The target is peptidylprolyl isomerase from Candidatus Vesicomyosocius.

Target sequence: MSIKVNQVQISDDDVFQEMQYQTDAINVKEVIFKAAQALVVQQLLLQAVGIKKNTPNEEDKINKLLSDNIVIPTASVEFCKRYYDNNKIKFLDKERGETLPFEMVKVHIKEYLQNQSTISSINEYIKTLAVDANIQGFDFKDPSVTNIKI

Starting minibinder sequence: SFEERAKELLRQTGRRIAEEFGFDPYLPDEYESDDAEIDSVLRVRRAFSRALMSGEAPESARNSPLGQKVFAYALMQAILSGLSPR

Predicted structure:
């Protein structure tokens, strides 16, 4: 397997070690793909920060990079109410057959919507990094690129 | 080969998860083939990840270095799911 992110090579040993933690996969090919994907994203983030792997406070620096580059709009009460109205079955108390009142679930809806926005914003930011990078031996849209033999 | 080493890693981690954290019922004593063994260890590994994400994993698993890393990577995979064709 020969993966490069711009000028940095990701070794087979790196992919092998990453496979230990990619436990939510249905087959061997998916474990390999997810391991490679995680390492490519890690390298994109490291290069965007301007640090090398295992630099002290790496996680904090990556978190700051993400915080500085994503904007998460606050979920308004109106937006939360719209979500509630369109998803009432999710708020059904099955034991009583009654829908939980909006005011009872409002805070949880707001947290859920802001978490979804955060995930989407991070995903969008990572996409911008990937578009600008020269990635060899790996393709986010084609898992077969990472299917190597020897 | 890389594939042979990858399968051995999966066997080792699947057996470790079963033995250390009580997932033994997912691994039979005998397998009909190497493919059946690999499928079984993958199921144990997925069960481990799901138990960690749902909060149903044993405290020993949640507090272990392996459990903490698997949990962190499962959260990252939720973020990355939009980058894959799947």
């Amino acid at each position: 397997m020969s993966i490069k992110v711009n000028q940095v090579q990701i070794s087979d040993d790196d992919v092998f070690q990453e496979m230990q933690y990619q436990t939510d996969a249905i087959n061997v090919k998916e474990v390999i793909f997810k391991a490679a994907q995680a390492l490519v994203v890690q390298q994109l983030l490291l290069q965007a920060v301007g640090i090398k792997k295992n630099t002290p406070n790496e996680e904090d620096k990556i978190n700051k990079l993400l915080s500085d580059n994503i904007v998460i709009p606050t979920a308004s009460v109106e937006f939360c109410k719209r979500y509630y109205d369109n998803n009432k079955i999710k708020f059904l108390d099955k034991e009583r057959g009654e829908t939980l009142p909006f005011e009872m679930v409002k805070v949880h809806i707001k947290e859920y919507l802001q978490n979804q926005s955060t995930i989407s914003s991070i995903n969008e930011y990572i996409k911008t990094l990937a578009v600008d990078a020269n990635i060899q031996g790996f393709d986010f849209k084609d898992p077969s690129v990472t299917n190597i033999k020897i | 080969s890389f594939e042979e080493r990858a399968k051995e890693l999966l066997r080792q981690t699947g057996r470790r998860i079963a033995e250390e954290f009580g997932f033994d019922p997912y691994l039979p004593d005998e397998y009909e083939s190497d493919d059946a063994e690999i499928d079984s260890v993958l199921r144990v590994r997925r069960a481990f990840s799901r138990a960690l994400m749902s909060g149903e994993a044993p405290e020993s698993a949640r507090n272990s270095p392996l459990g903490q890393k698997v949990f962190a990577y499962a959260l990252m995979q939720a973020i990355l799911s939009g980058l894959s064709p799947r």

All structures and binding outcomes here are computed predictions, and none comes from an experiment.

Trial 1 makes the change Pro65Ala in helix 4 of the starting binder, and predicted binding stays about the same. Neither residue keeps a lasting contact with the target, which probably explains the indifference. The starting design remains the best so far.

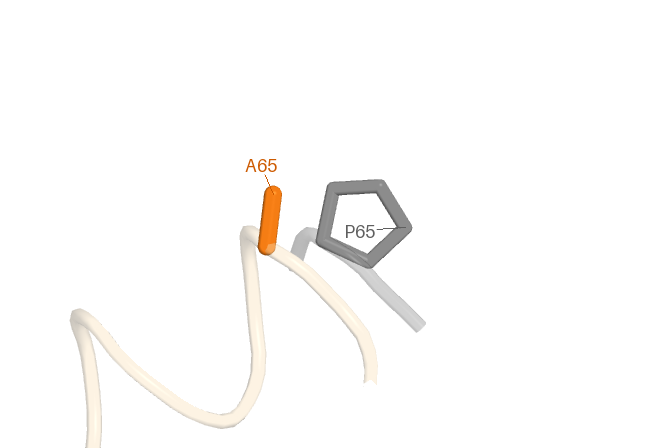
Pro65Ala, with the old side chain in gray and the new in orange; target residues, blue in close-ups, are too distant to appear here. Here and below, any dashes link polar atoms that lie close in one sampled model; the discussion ignores those that don't recur across predictions.

Trial 2 tries Leu10Tyr in helix 1, and the design is predicted to bind far more weakly. Leucine rests against the target's Val28 and Val31, whereas the tyrosine variant cannot be placed reliably on the target. A bulky ring with a polar tip may fit this aliphatic patch poorly. Leu10 stays.

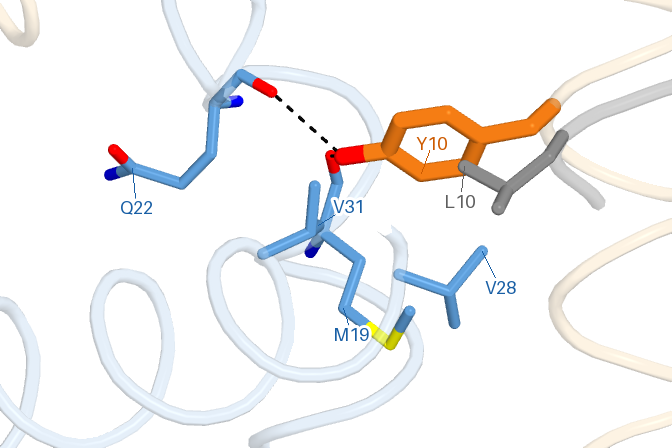
Leu10Tyr beside target Met19, Gln22, Val28 and Val31.

Trial 3 combines Ser49Gln in helix 2 with Leu80Met in helix 4, leaving predicted binding essentially unchanged. Gln49 keeps serine's contacts and adds hydrogen bonds to target Thr23 and the Asp24 backbone. Met80, like leucine, touches target Gln37 and Val41, adding Ala38 and a hydrogen bond from its own backbone to Gln37. Lost packing at the binder's Arg46 and Gln77 may offset these gains. Neither change is kept.

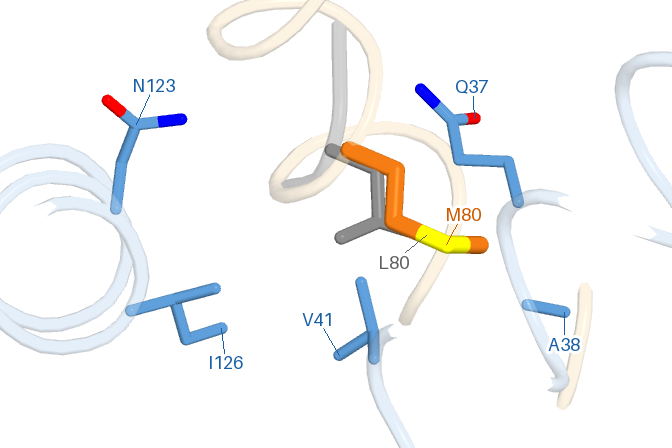
Leu80Met among target Gln37, Ala38, Val41, Asn123 and Ile126.

Trial 4 pairs Lys7Thr in helix 1 with Ser84Pro in the terminal loop, and the design is predicted to bind about as tightly as before. Threonine gives up lysine's faint touch on target Val28, while proline grazes target Tyr112 and Ile119 instead of Phe140. Both positions look peripheral, and the pair is set aside.

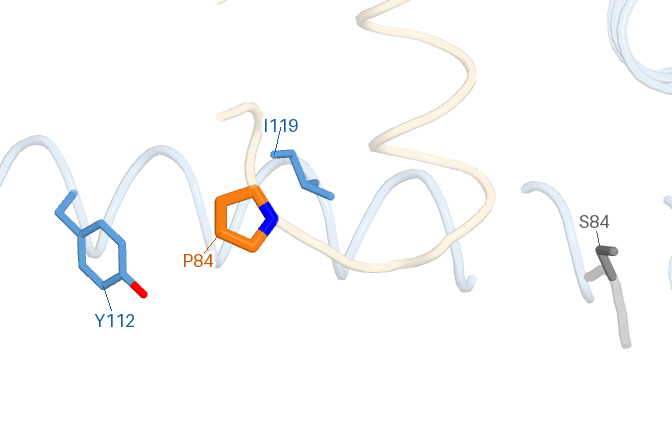
Ser84Pro near target Tyr112 and Ile119, with the old binder overlaid on the new pose.

Trial 5, Arg50Tyr in helix 2, makes no appreciable difference to predicted binding. Arginine only brushes target Asp24 and tyrosine finds no stable partner, so little seems to be lost or gained. Arg50 is retained.

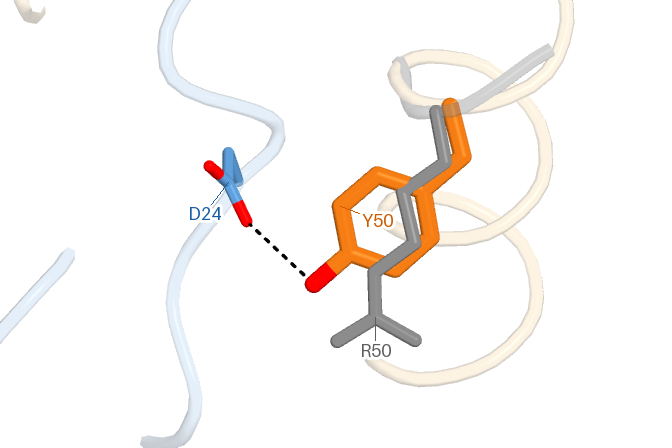
Arg50Tyr near target Asp24.

Trial 6 introduces Ser49Arg, which is predicted to bind more weakly. Arginine lies against target Thr23 and Asp24 as serine does, but the binder's Arg46 loses its backbone-to-backbone hydrogen bond with Thr23 and its contact with Asp24. Binder Leu10 also leaves target Val28. Since glutamine is tolerated here in trial 3, arginine's extra length or charge may unsettle helix 2. The change is dropped.

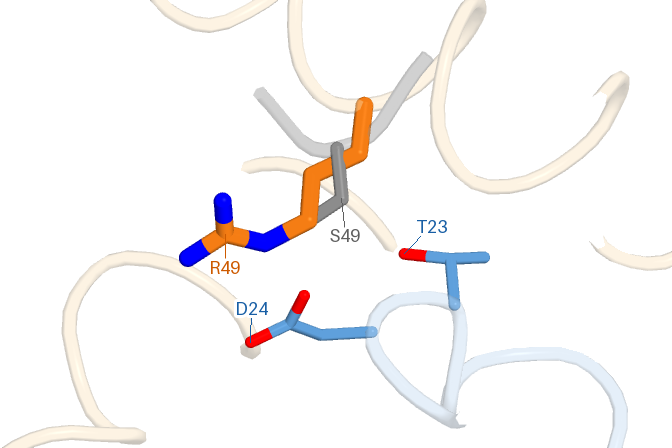
Ser49Arg beside target Thr23 and Asp24.

Trial 7 places Arg5Phe in helix 1, and the variant is predicted to bind much more weakly. Phenylalanine keeps arginine's contact with target Phe16 and also reaches Ile150, but the binder shifts on the target. The ring may be accommodated only at the expense of the wider fit. Arg5 stays.

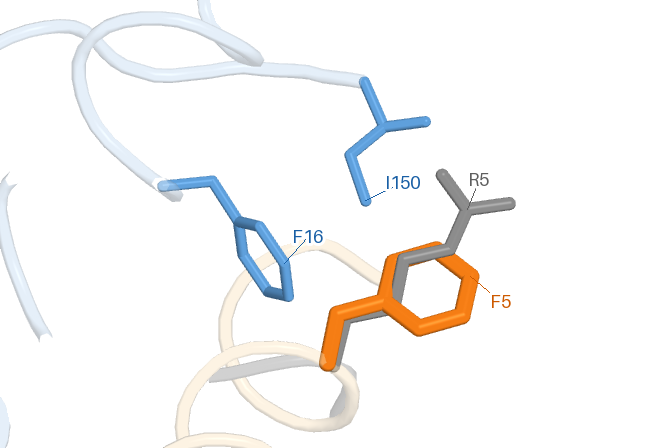
Arg5Phe with target Phe16 and Ile150.

Trial 8 tests Leu10Pro, and this design is predicted to bind far more weakly. No dependable bound arrangement emerges. Proline lacks a backbone amide hydrogen and probably distorts helix 1, besides removing leucine's fit against target Val28 and Val31. The change is discarded.

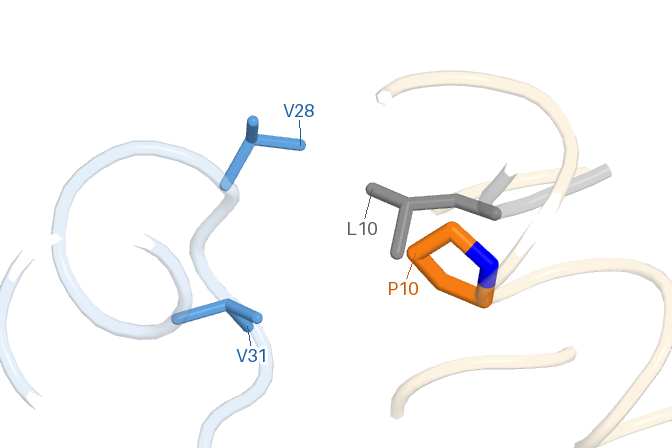
Leu10Pro beside target Val28 and Val31.

In trial 9, Arg45Met in helix 2 gives a design predicted to bind more weakly. Arginine donates hydrogen bonds to the target backbone at Met19 and Gln22. Methionine preserves the packing against target Thr23 but has no side-chain donor, and the backbone bond between binder Arg46 and Thr23 also disappears. Losing this polar network is the likely cost, and the starting design still stands.

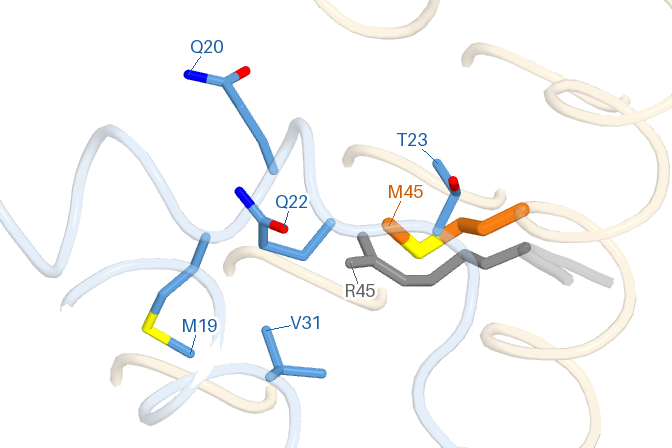
Arg45Met among target Met19, Gln20, Gln22, Thr23 and Val31.

Trial 10 combines Ile38Leu in helix 2 with Arg86Leu at the C-terminus, and the design is predicted to bind more tightly. Leu38 settles against target Val28, which isoleucine only skims, while position 86 has no persistent contact before or after. Binder Arg45 gains a backbone hydrogen bond to target Thr23, and binder Tyr73 reaches target Ala38. Better hydrophobic packing is a plausible cause, but neither change is tested alone. Both carry forward into the new best design so far.

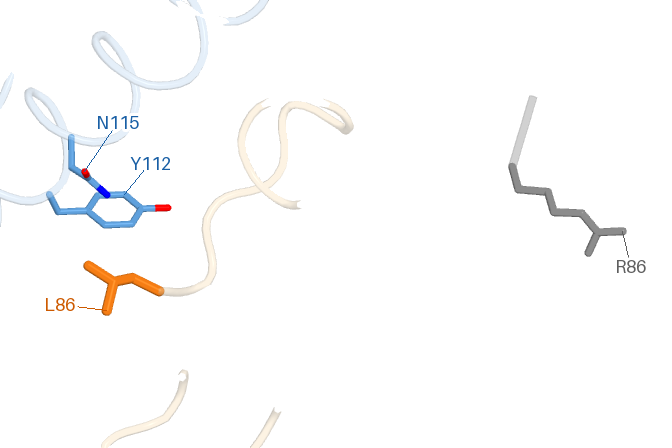
Arg86Leu with target Tyr112 and Asn115, the old binder overlaid on the new pose.

Trial 11 makes Phe2Ile in helix 1 of that design, and the result is predicted to bind more weakly. Phenylalanine spans target Asp12, Phe16, Met19, Ile32, Ile148 and Ile150, whereas isoleucine meets only Phe16 and Lys149. This largely nonpolar surface appears to need the breadth of the ring. Phe2 stays.

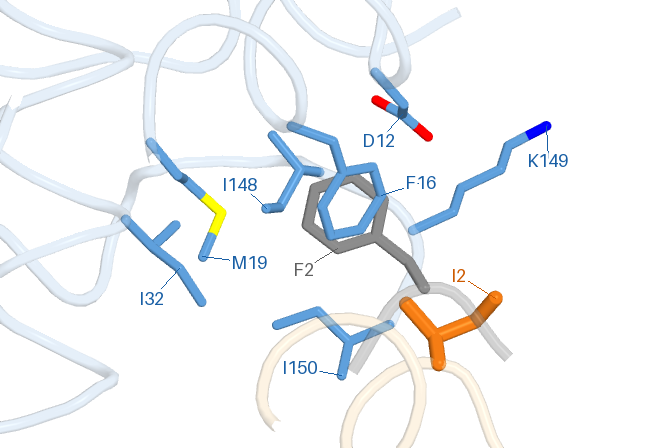
Phe2Ile among target residues including Phe16, Met19, Ile32, Lys149 and Ile150.

Trial 12 joins Leu38Val with Leu66Tyr in helix 4, and predicted binding is about level with the best design so far. The shorter valine nearly loses touch with target Val28. Tyr66 keeps leucine's contact with target Tyr21 and adds packing on Gln20 and a hydrogen bond to its backbone. The effects may cancel, or both may be small. Neither change is adopted.

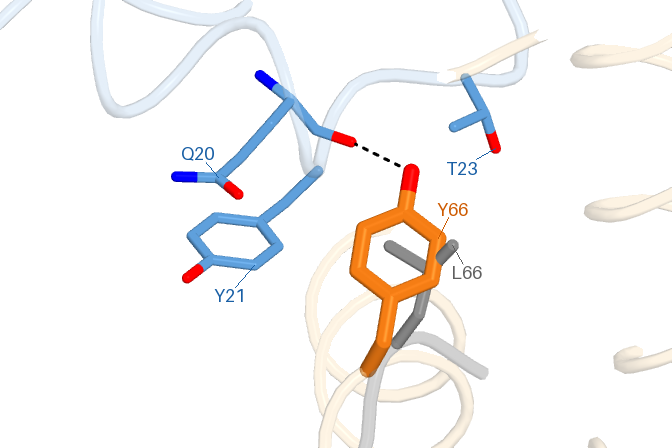
Leu66Tyr near target Gln20, Tyr21 and Thr23.

Trial 13 applies Arg5Trp and Ser49Arg together, and the design is predicted to bind far more weakly. Tryptophan still touches target Phe16 but forfeits the salt bridge that Arg5 makes with target Asp13 in the best design so far. Arg49 gains a salt bridge to target Asp24, yet binder Arg45 and Arg46 lose their backbone hydrogen bonds to target Thr23. Trials 6 and 7 suggest that either change could contribute, and both are dropped.

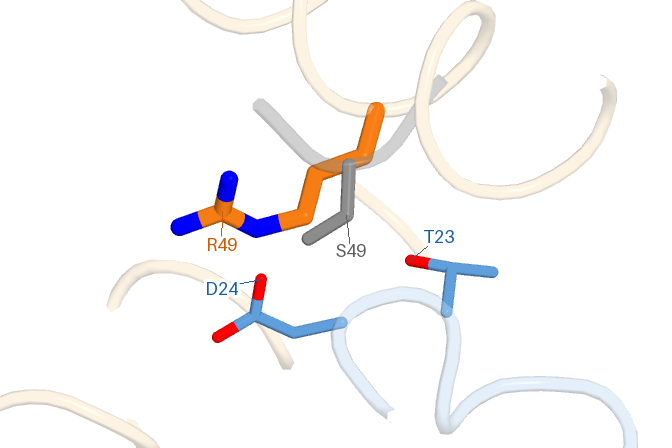
Ser49Arg with target Thr23 and Asp24.

With Ala78Tyr in helix 4, trial 14 is predicted to bind about equally well. Tyrosine turns alanine's glancing contact with target Ile119 into fuller packing and hydrogen bonds to target Gln116. The backbone of binder Leu80 meanwhile loses its hydrogen bond to target Asn123, possibly offsetting the gain. Ala78 remains.

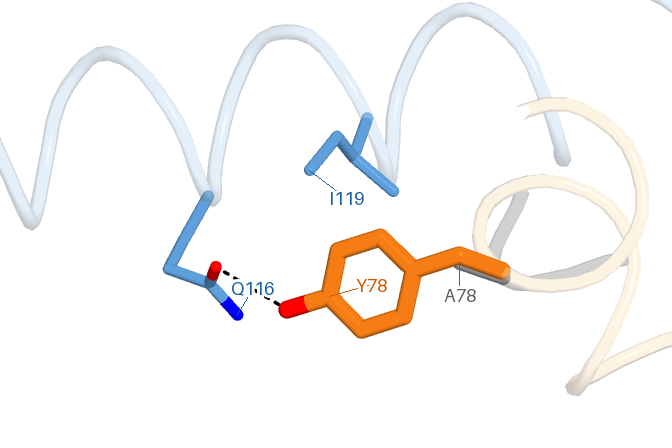
Ala78Tyr beside target Gln116 and Ile119.

Trial 15 makes Leu9Val in helix 1, with little effect on predicted binding. Valine reaches the same target residues as leucine, Phe16, Met19 and Gln20, which may be why the smaller hydrophobic side chain suffices. The change is not carried forward.

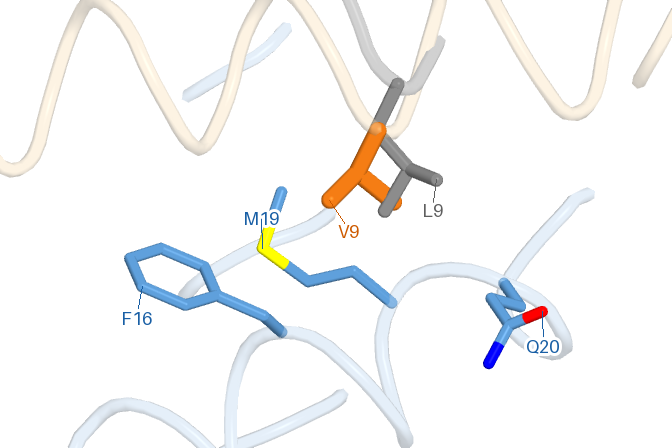
Leu9Val against target Phe16, Met19 and Gln20.

Trial 16 introduces Tyr73Arg in helix 4, and the design is predicted to bind far more tightly. Tyrosine hydrogen bonds to target Glu18 and lies against Glu18, Tyr21, Gln22 and Ala38. Arginine gives up Ala38, keeps the other packing and forms a salt bridge with Glu18. Its long chain seems to stand in for the ring while its positive tip complements the carboxylate. This becomes the best design so far.

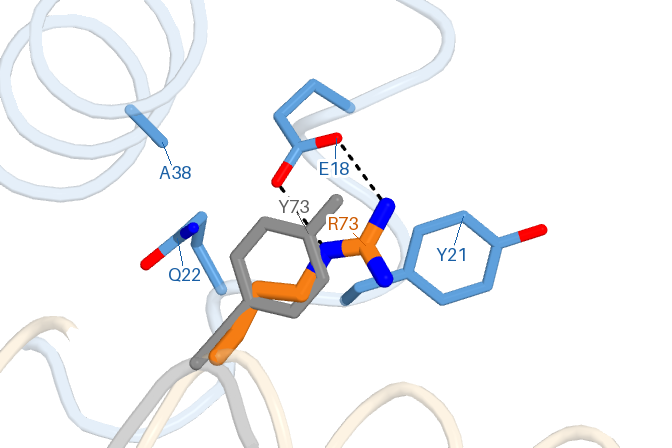
Tyr73Arg among target Glu18, Tyr21, Gln22 and Ala38.

Trial 17 pairs Phe2Gln with Leu80Gly, giving a design predicted to bind much more weakly. Of phenylalanine's broad footprint, polar glutamine retains only target Phe16 and Ile150. Glycine abandons leucine's contacts with target Gln37, Val41 and Ile126 and scarcely reaches Asn123, while binder Gln77 loses its hydrogen bond to Gln37. Lost hydrophobic packing probably explains the decline, though each change's share is unknown. Neither is kept.

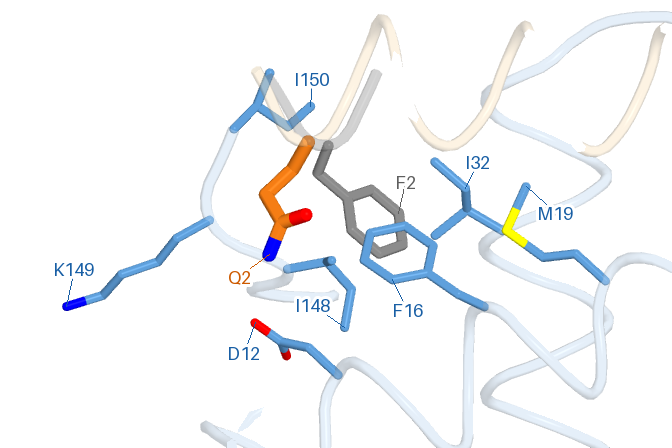
Phe2Gln among target residues including Phe16, Met19, Ile32, Ile148 and Ile150.

The best design overall comes from trial 16. It carries Ile38Leu, Tyr73Arg and Arg86Leu, has a confidently modelled interface, and is predicted to bind far more tightly than the starting design.

Final sequence: SFEERAKELLRQTGRRIAEEFGFDPYLPDEYESDDAELDSVLRVRRAFSRALMSGEAPESARNSPLGQKVFARALMQAILSGLSPL

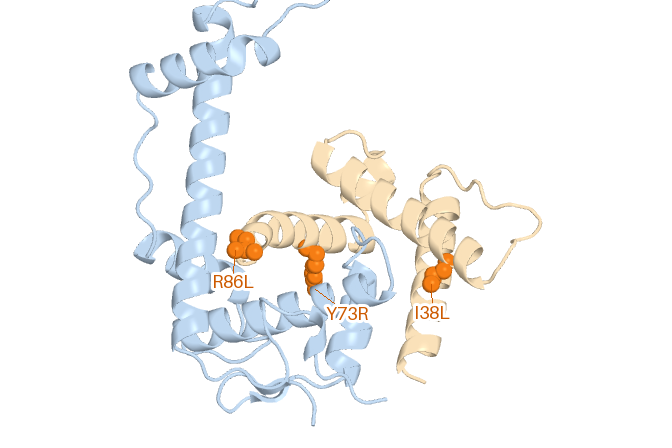
The final complex, with the target in pale blue, the binder in pale orange and side chains that differ from the start as orange spheres.

On binder helix 1, the predictions favor well-fitted hydrophobic side chains: a broad ring at position 2 for the target surface around Phe16, Met19 and Ile32, and leucine at 10 for target Val28 and Val31. Position 9 accepts leucine or valine. They disfavor isoleucine at 2, tyrosine or proline at 10, and an aromatic replacement for Arg5.

On helix 2, they favor arginine at 45 to hydrogen bond with the target backbone, and serine or glutamine over arginine at 49. The backbone bond between binder Arg46 and target Thr23 looks worth protecting, since its loss repeatedly accompanies weaker predicted binding. Leucine at 38, against target Val28, is favored together with leucine at 86, although their separate contributions are unresolved.

On helix 4, the clearest predicted gain comes from arginine at 73, opposite target Glu18. Position 80 appears to suit a sizeable nonpolar side chain, leucine or methionine, against target Gln37 and Val41, though it is only varied alongside other changes. The changes tried at peripheral positions 7, 50, 65, 78 and 84 bring no predicted advantage, even where they add contacts. Overall, the predictions favor complementing the target's charge at Glu18 while leaving the hydrophobic anchors and backbone hydrogen bonds intact.